Nanobody mutations against a GPP34 family phosphoprotein

The target is a GPP34 family phosphoprotein from unclassified Opitutales.

Target sequence: MLTFAEEITLLALDDKTGTLMHLPERSLDFALAGALMLELAFKGRIDTDEAFVEVLNRKPTGDVMLDQAMSLIPNTPNLTIQSALARIAKKGDHWERKTLDSLVSKGVLTKKEDKFLWVMRERTYPILDNEKVREVHERIRSDVMDSDLTPPPRDVALIALMNACELSSAVFTPDELEKYRDRIEKISKMDFIAQAVAHSISEIQNAILEVIAFSGI

Starting nanobody (the binder), numbered sequentially along the chain: EVQLVESGGGLVQPGGSLRLSCAASGFTVDEYLVAWFRQAPGKEREGVSGINRSDDTTYYADSVKGRFTISSDNAKNTVYLQMNSLRPEDTAVYYCARRNRGVSSGSSIDELFYWGKGTLVTVSS

Predicted structure:
């Protein structure tokens, strides 16, 4: 099973060049930070209440990235979700590298290094397993376009993250976005009462939208 | 607007020292990877040293390890490159650069960074 960070990364991957799409500055950093927070929420490590976040349980998850992200969230009264996102997003280069390397180790991508630049190599990540990349795109497209039902909770979270981080254009054509905008907004903002994590998905999405709007000015 | 202004270049004899400065505006140097690159005539631009204060990491090309030291002064929003034991092969235009977090690590070097205009270092007898 792919993580939220891995799936959002595949949505942002340009399959022709093997590089991630150009996005507004820090947009991918906050997408990865949001993905890590959502994964922690799904694992019961964090909870949100309105605009605030707390760590409920600091037991190691067994995932190095998640444990590192959790360590960046202090136990501070009234810690805002935006503050937690900003703390995690500061390490955006680290999360991007770790996520791409995880996809390589899972056989989804391969890594090709063209030049040595000491701290950064010019790298491409050619798709090795086209079925896994296509599956993520097709699943999100089907959830939005081929059904009026509520998607599974993890798909709701992924769609919310995609929408908050301006990645919808990577999955849908302009005509499809015009037609399905209301459906995408409904899914990404819906609080699914029967799901314990649904509240956290909505709160984390809203915090990402606020941070990106502030940074874009 | 992101701006990087290099200074401190000049002519120096082999074995000499120079200190380059990169005054930054439009961002805080402790939030991004800031790096020095150099380009000698007819050669590709190459990485020299980098500092990422968000995780307290410094980086050096093998050719400059032990001779060059990168540092920053957050109060002045400035990154420094102390260059000691200079050699003729260190002759190049030195550029300060800040990682552009709107592009991925797979992009070209020119797109991965915001670039200063450069400062010339000449090491000659």
């Amino acid at each position: 099973m792919l993580t939220f960070a891995e799936e959002i990364t595949l949505l942002a991957l340009d399959d022709k060049t093997g590089t991630l799409m150009h996005l507004p500055e820090r947009s991918l950093d906050f997408a990865l930070a949001g993905a890590l927070m959502l994964e922690l929420a799904f694992k019961g490590r964090i909870d949100t209440d309105e605009a605030f976040v707390e760590v409920l349980n600091r037991k190691p998850t067994g995932d190095v990235m998640l444990d590192q992200a959790m360590s960046l969230i202090p136990n501070t009264p009234n810690l805002t979700i935006q503050s937690a996102l900003a703390r995690i997003a500061k390490k955006g280069d680290h999360w991007e590298r770790k996520t791409l390397d995880s996809l390589v180790s899972k056989g989804v991508l391969t890594k090709k290094e063209d030049k040595f630049l000491w701290v950064m190599r010019e790298r491409t990540y050619p798709i090795l397993d086209n079925e896994k990349v296509r599956e993520v795109h097709e699943r999100i497209r089907s959830d939005v376009m081929d059904s009026d039902l509520t998607p599974p909770p993890r798909d709701v979270a992924l769609i919310a993250l995609m929408n908050a981080c301006e990645l919808s254009s990577a999955v849908f054509t302009p005509d499809e976005l015009e037609k399905y905008r209301d459906r995408i907004e409904k899914i990404s903002k819906m609080d699914f009462i029967a799901q314990a994590v649904a509240h956290s998905i909505s709160e984390i999405q809203n915090a990402i939208l606020e941070v990106i709007a502030f940074s874009g000015i | 607007e992101v701006q990087l202004v290099e200074s401190g270049g000049g002519l120096v004899q082999p074995g000499g020292s120079l200190r380059l400065s990169c005054a930054a505006s439009g961002f805080t140097v402790d939030e991004y990877l800031v790096a020095w690159f150099r380009q000698a005539p007819g050669k590709e631009r190459e990485g020299v040293s980098g500092i990422n204060r968000s995780d307290d990491t410094t980086y050096y090309a093998d050719s400059v390890k032990g001779r060059f030291t990168i540092s920053s002064d957050n109060a002045k929003n400035t990154v420094y490159l102390q260059m000691n034991s200079l050699r003729p092969e260190d002759t190049a235009v030195y550029y300060c650069a800040r990682r552009n977090r709107g592009v991925s690590s797979g992009s070209s070097i020119d797109e991965l960074f915001y670039w200063g205009k450069g400062t010339l270092v000449t090491v000659s007898s």

Every structure here is a computed model, and whether a mutation strengthens, weakens or leaves binding alone is likewise a computed judgment, not a measurement.

1. The first design carries Y32N/S54Y. Y32, in the binder's CDR1, only grazes the target's E25 and R26; S54, in CDR2, sits lightly beside the target's K90 and K91. Y32N/S54Y on the binder: predicted binding down vs. the starting design, which remains the working design. Neither new side chain settles into a reliable position. One possible reason is size: asparagine offers less surface than tyrosine at 32, while tyrosine is much bulkier than serine at 54. The pair cannot be separated.

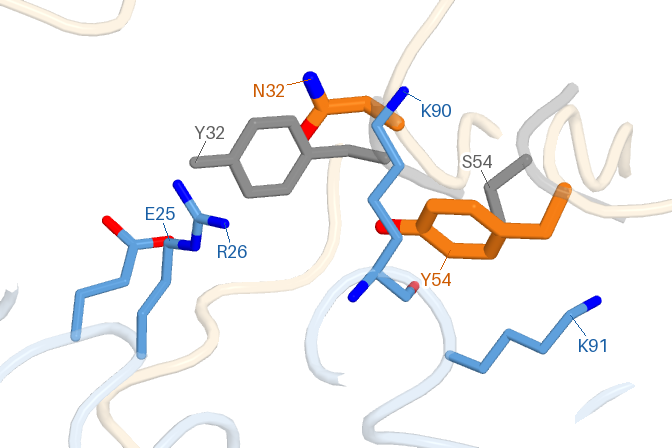
Y32N/S54Y laid onto the earlier design's pose, with the old side chains in gray, the new ones in orange and the target's E25, R26, K90 and K91 in blue. In every panel, a dashed line is a polar contact in that particular model; the discussion ignores those that don't recur across predictions.

2. The next design is A35M/R101L. A35, in CDR1, has no steady contact with the target. R101, in CDR3, is busy: it forms salt bridges with the target's D29, D93 and E96, lies against E25, R26 and D93, and its backbone hydrogen-bonds to E25. Binding-wise, the A35M/R101L variant is predicted to be impaired, and the working design stands. The model places neither new residue with confidence. Leucine has no charge to offer those acidic residues, a likely part of the loss, though A35M may contribute.

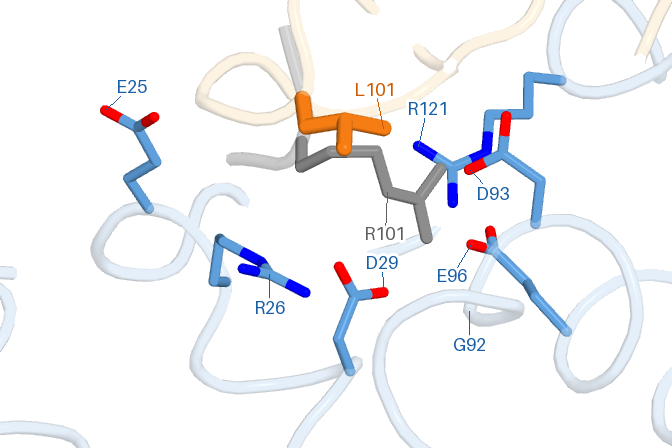
R101L in CDR3, with the target's E25, R26, D29, G92, D93, E96 and R121.

3. Now Y59K/S108Y. Y59, in CDR2, rests its ring on the target's W118 and V119; S108, in CDR3, just reaches the target's E122. For the Y59K/S108Y variant, the predicted strength of binding shrinks, so the working design is kept. Both new side chains are left without a dependable placement. Lysine swaps an aromatic face for a flexible charged chain beside a largely hydrophobic patch, which may explain some of the drop; the share due to S108Y is unknown.

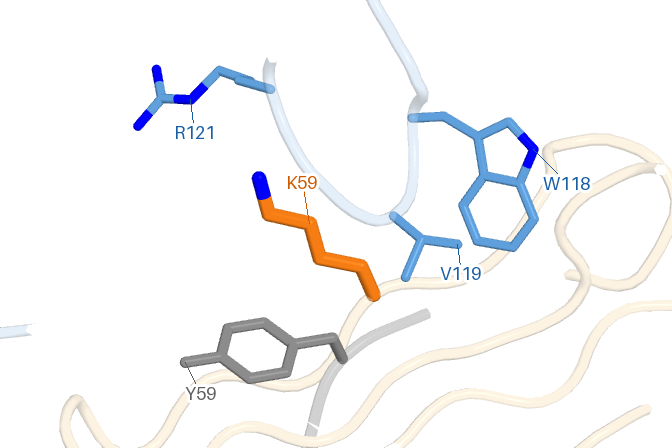
Y59K in CDR2, with the target's W118, V119 and R121.

4. This design combines I109T/Y114H, both in CDR3. I109 lies against the target's L117 and hydrogen-bonds through its backbone to E122; Y114 has only a slight contact with E25. I109T/Y114H on the binder: predicted binding far up vs. the working design, so both mutations are carried forward. Yet T109 merely brushes L117 and H114 has no steady contact. The gains lie elsewhere: the binder's D30 now rests on the target's K90, Y32 hydrogen-bonds to E25, and the backbone of R53 hydrogen-bonds to K91, while R101 no longer lies against E25. The improvement may come from this resettling, but the contacts don't show which mutation drives it.

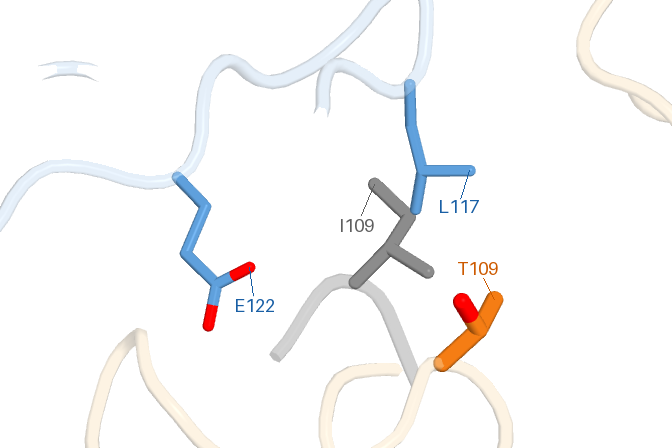
I109T in CDR3, with the target's L117 and E122.

5. Next comes D30P/S54H. D30, in CDR1, forms a salt bridge with the target's K90. The side chain of S54, in CDR2, hydrogen-bonds to the backbone of the target's K90, G92 and D93. Binding-wise, the D30P/S54H variant is predicted to be severely impaired, and the working design is unchanged. Neither replacement finds a trustworthy pose. Proline cannot pair with a lysine, and histidine is larger than the serine it replaces; either could hurt, and the result doesn't say which matters more.

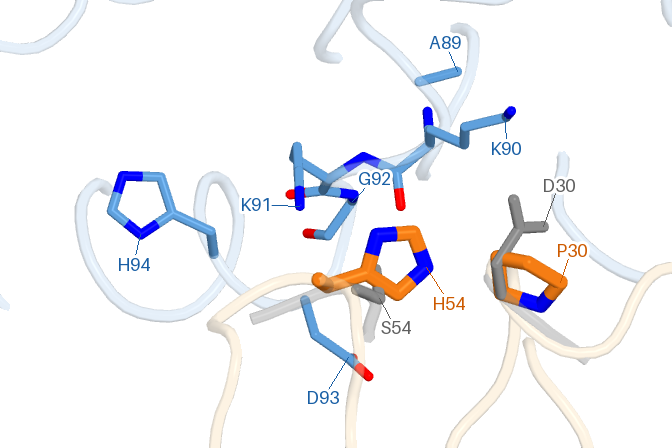
D30P/S54H laid onto the earlier design's pose, with the target's A89, K90, K91, G92, D93 and H94.

6. Y32F/R98G addresses two neighbors of the target's E25. Y32, in CDR1, hydrogen-bonds to E25 and lies against E25 and R26; R98, in CDR3, forms a salt bridge with E25. For the Y32F/R98G variant, the predicted strength of binding shrinks drastically, and the working design holds. Neither new residue is placed confidently. Phenylalanine keeps the ring but loses the hydroxyl, and glycine has no side chain to carry a charge, so E25 probably loses polar partners on both sides.

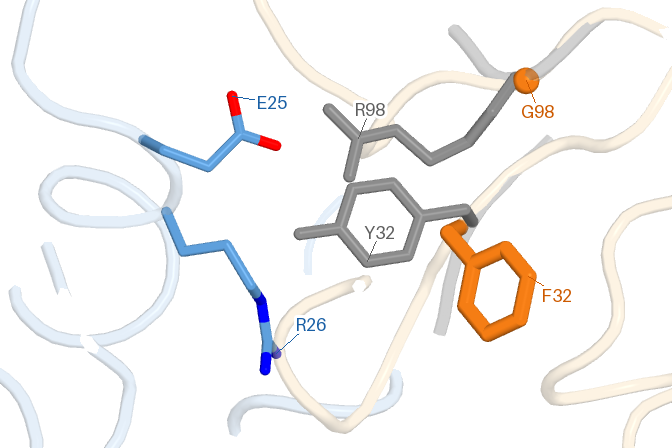
Y32F/R98G laid onto the earlier design's pose, with the target's E25 and R26.

7. R98H/S105G returns to R98 and its salt bridge with the target's E25. S105, also in CDR3, makes light contact with the target's T19, E122 and R123. R98H/S105G on the binder: predicted binding far down vs. the working design, which is retained. Both replacements lack a confident position. Histidine is shorter than arginine and often uncharged, so it is probably a poorer partner for E25, while glycine may loosen the loop. The two effects remain entangled.

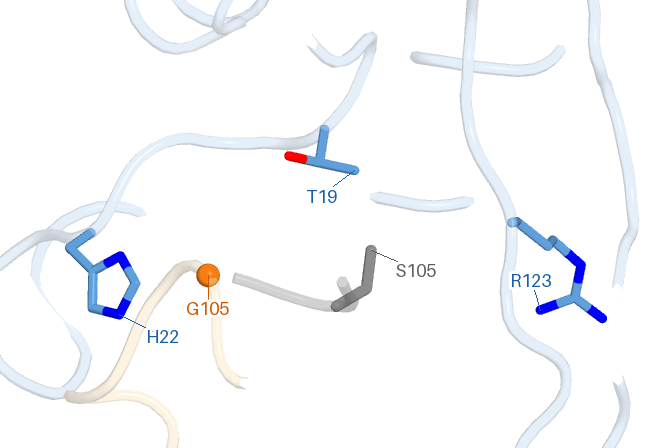
S105G laid onto the earlier design's pose, with the target's T19, H22 and R123.

8. D55Q is a single mutation in CDR2. D55 forms a salt bridge with the target's R97 and lies against D93, H94 and R97, although its negative charge is also close to that of D93. Binding-wise, the D55Q variant is predicted to be badly impaired, so D55 stays. The model is unsure where Q55 goes. Glutamine is neutral and cannot replace the salt bridge with R97; that loss apparently outweighs any relief from the repulsion with D93.

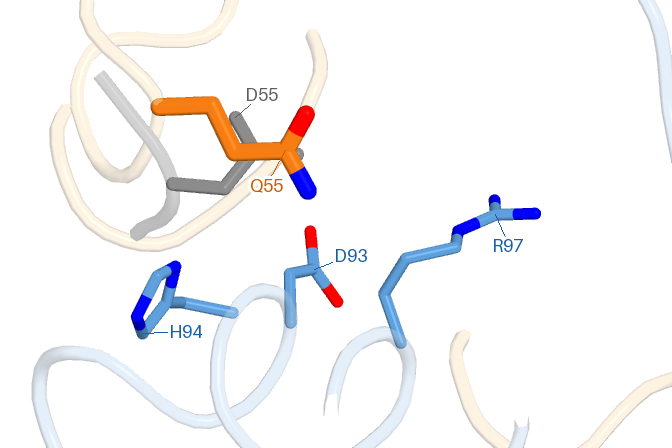
D55Q in CDR2, with the target's D93, H94 and R97.

9. R53Q is another single CDR2 mutation. R53 hydrogen-bonds to the target's K91, but through its backbone, not its side chain. For the R53Q variant, the predicted strength of binding grows, and Q53 enters the working design. The backbone bond to K91 survives, and the binder's R101 gains a backbone-to-backbone hydrogen bond with the target's R26. A plausible reason is charge: neutral glutamine avoids placing another positive group near the lysines at K90 and K91.

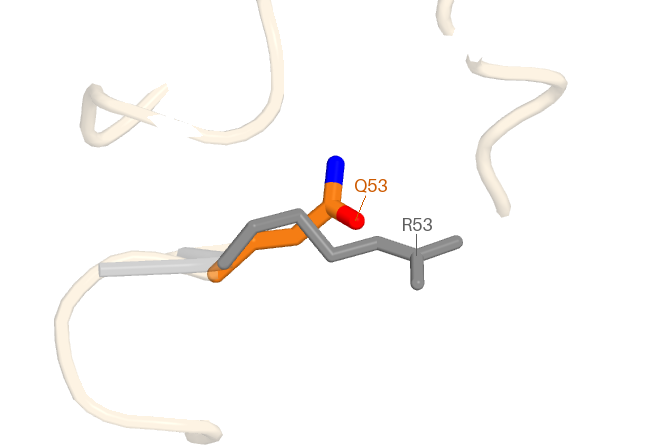
R53Q in CDR2, where no target residue is close enough to be drawn.

10. G102K changes a CDR3 glycine whose backbone hydrogen-bonds to the backbone of the target's L23. G102K on the binder: predicted binding far down vs. the working design, so the glycine remains. K102 does form a salt bridge with the target's E96, and the binder's Y59 and A61 rest on W118. But the bond to L23 disappears, as do E31's contact with R26, F37's with W118, and the R101 backbone bond to E25. The long side chain probably doesn't fit where glycine did, and one new salt bridge doesn't compensate.

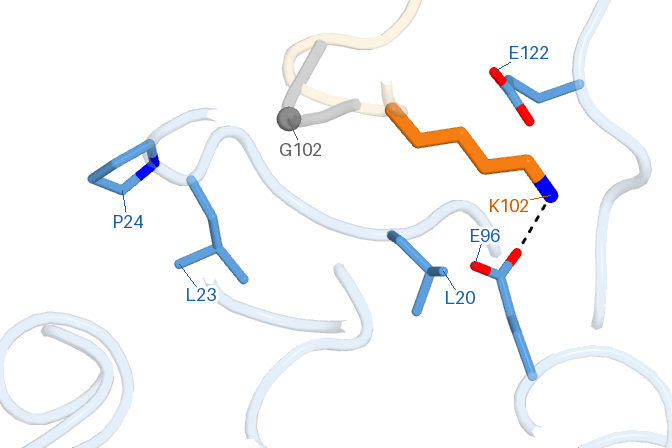
G102K in CDR3, with the target's L20, L23, P24, E96 and E122.

11. S54D/S107K pairs CDR2 with CDR3. S54 keeps its side-chain hydrogen bonds to the backbone of the target's K90, G92 and D93, and adds a backbone-to-backbone bond with H94; S107 has no steady contact. Binding-wise, the S54D/S107K variant is predicted to be greatly impaired, and the working design is kept. Neither new side chain is confidently modeled. Aspartate might seem to suit the nearby lysines, but it also brings a negative charge toward D93, a possible cost. S107K could share the blame.

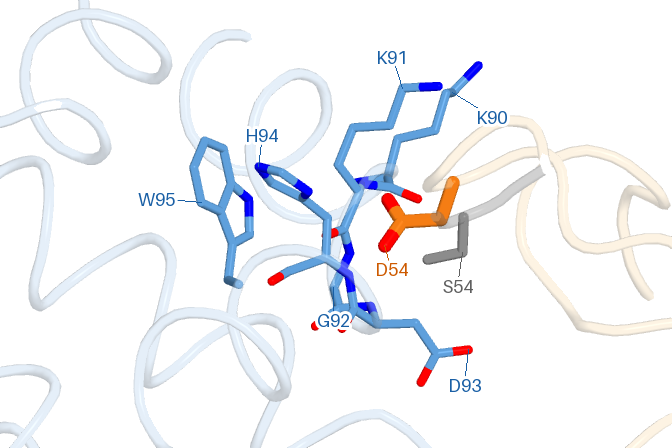
S54D laid onto the earlier design's pose, with the target's K90, K91, G92, D93, H94 and W95.

12. S105P acts alone in CDR3, where S105 touches the target's T19, E122 and R123 lightly. For the S105P variant, the predicted strength of binding shrinks, and S105 is retained. P105 actually sits more firmly against T19 and E122. Elsewhere, though, the binder's E31 leaves R26, and R101 loses its backbone bonds to E25 and R26. Proline's rigidity may disturb the loop, costing more than the local contact returns.

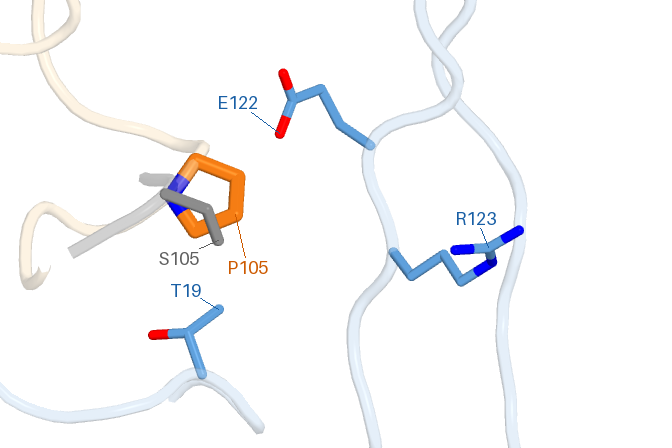
S105P in CDR3, with the target's T19, E122 and R123.

13. S54A/S104T trims one serine and enlarges another. S54 has the hydrogen bonds just described, and S104, in CDR3, hydrogen-bonds to the target's T19. S54A/S104T on the binder: predicted binding far down vs. the working design, which stands. A54 rests only on K91, and T104 touches T19 without the hydrogen bond. A new salt bridge between the binder's R99 and the target's E122 doesn't rescue the design. Alanine has no hydroxyl to hydrogen-bond with, a likely contributor, though S104T is not excluded.

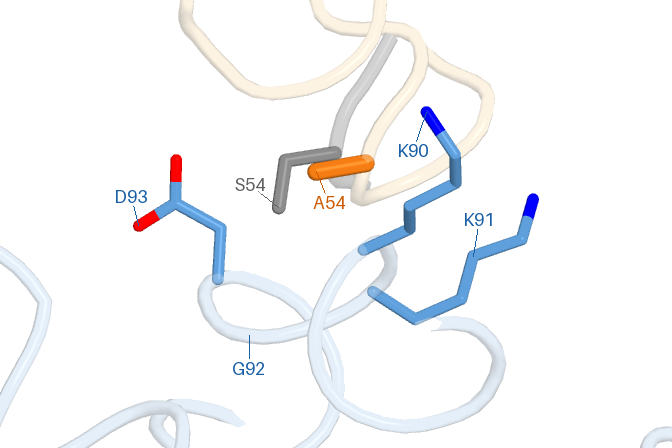
S54A in CDR2, with the target's K90, K91, G92 and D93.

14. R101K/T109I changes two CDR3 positions. R101 forms salt bridges with the target's D29 and D93 and backbone hydrogen bonds to E25 and R26; T109 lies against W118. Binding-wise, the R101K/T109I variant is predicted to be improved, so both mutations are carried forward, returning 109 to its original isoleucine. K101 keeps both salt bridges but not the backbone bonds, and I109 has no steady contact. The contacts therefore don't explain the gain, beyond showing that lysine preserves the needed charge.

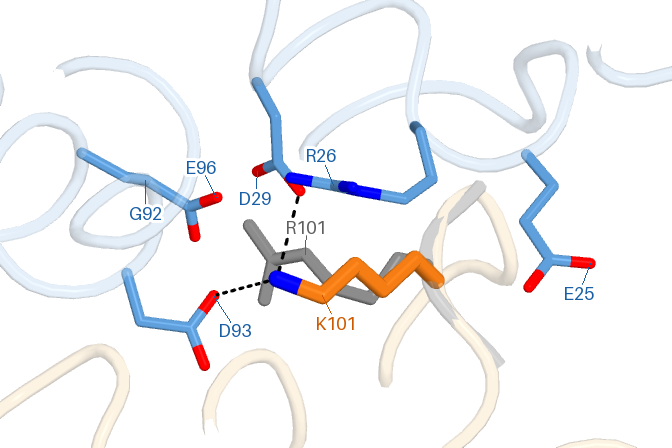
R101K in CDR3, with the target's E25, R26, D29, G92, D93 and E96.

15. Y32H tests CDR1's Y32 by itself. The tyrosine hydrogen-bonds to the target's E25 and lies against E25 and R26. For the Y32H variant, the predicted strength of binding shrinks, and Y32 stays. H32 keeps the hydrogen bond but loses the broader contact. Histidine's smaller ring probably covers less of this surface, suggesting that the hydrogen bond alone is not enough.

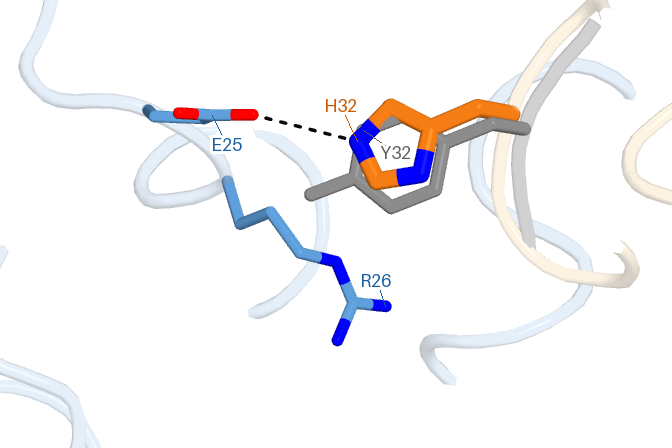
Y32H in CDR1, with the target's E25 and R26.

16. Q53L/K101R alters CDR2 and CDR3 together. Q53 hydrogen-bonds through its backbone to the target's K91; K101 forms salt bridges with D29 and D93, despite lying near the like-charged R26. Q53L/K101R on the binder: predicted binding far down vs. the working design, which remains in place. Neither new side chain has a reliable pose. Leucine is greasy where glutamine was polar, which may be unfavorable near charged lysines, but the contribution of K101R cannot be split off.

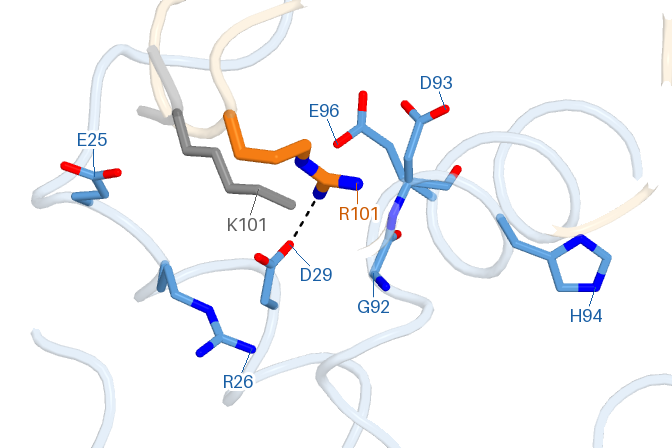
K101R in CDR3, with the target's E25, R26, D29, G92, D93, H94 and E96.

17. Y59F removes only a hydroxyl from the CDR2 tyrosine that rests on the target's V119. Binding-wise, the Y59F variant is predicted to be essentially unchanged, so the working design keeps Y59. F59 lies against V119 and M120. The ring seems to do most of the work here, with the hydroxyl adding little.

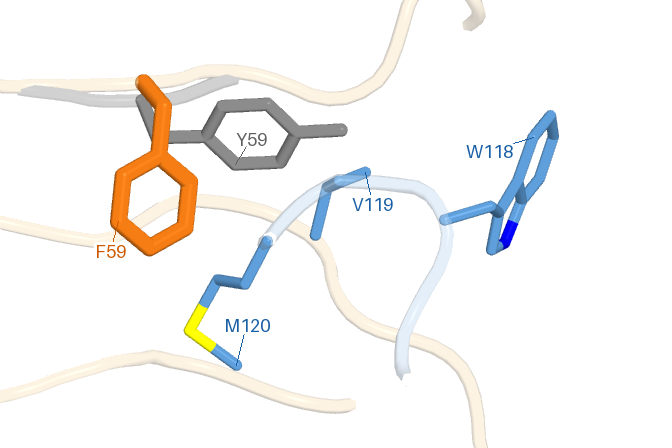
Y59F in CDR2, with the target's W118, V119 and M120.

The overall best is the working design as it stands after R101K/T109I. It differs from the start by R53Q, R101K and Y114H, and its predicted binding is far stronger.

Final nanobody sequence: EVQLVESGGGLVQPGGSLRLSCAASGFTVDEYLVAWFRQAPGKEREGVSGINQSDDTTYYADSVKGRFTISSDNAKNTVYLQMNSLRPEDTAVYYCARRNKGVSSGSSIDELFHWGKGTLVTVSS

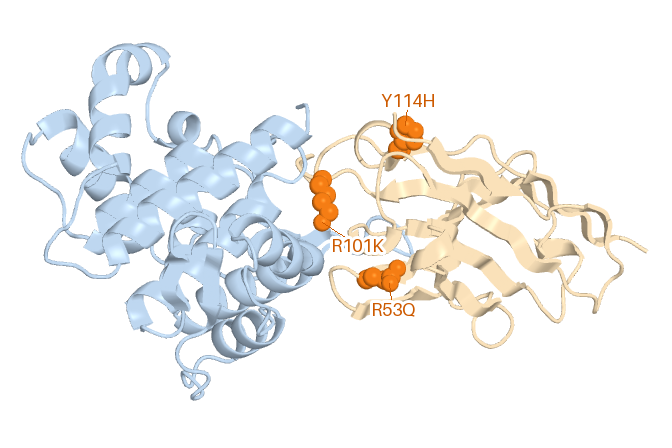
The whole final complex, with the target in pale blue, the binder in pale orange and the side chains that differ from the start as orange spheres.

What this target wants from a binder, as far as the predictions go, is matched charge around a few snug polar contacts. Beside the target's E25, they favor a tyrosine at 32, with both its ring and its hydroxyl, and probably an arginine at 98, though 98 was only ever changed alongside another residue. Facing the helical stretch from K90 to R97, they favor a small serine at 54: tyrosine, histidine, aspartate and alanine all fare worse there, always in company. Aspartate at 55 has clearer support, since its neutral replacement fails alone. At 53, neutral, polar glutamine is preferred to arginine, while leucine looks doubtful.

In CDR3, position 101 appears to need a positive charge for D29 and D93. Lysine comes out ahead of arginine, but only in paired changes. Glycine at 102 and serine at 105 are best left alone, as a bulky lysine or a rigid proline costs predicted binding even while making new contacts. At 59, an aromatic ring suits the patch around V119, with or without the hydroxyl. Position 109 stays unresolved, since threonine and isoleucine each arrived in an improved pair. The broader lesson is to avoid trading an established hydrogen bond or salt bridge for a single attractive new contact.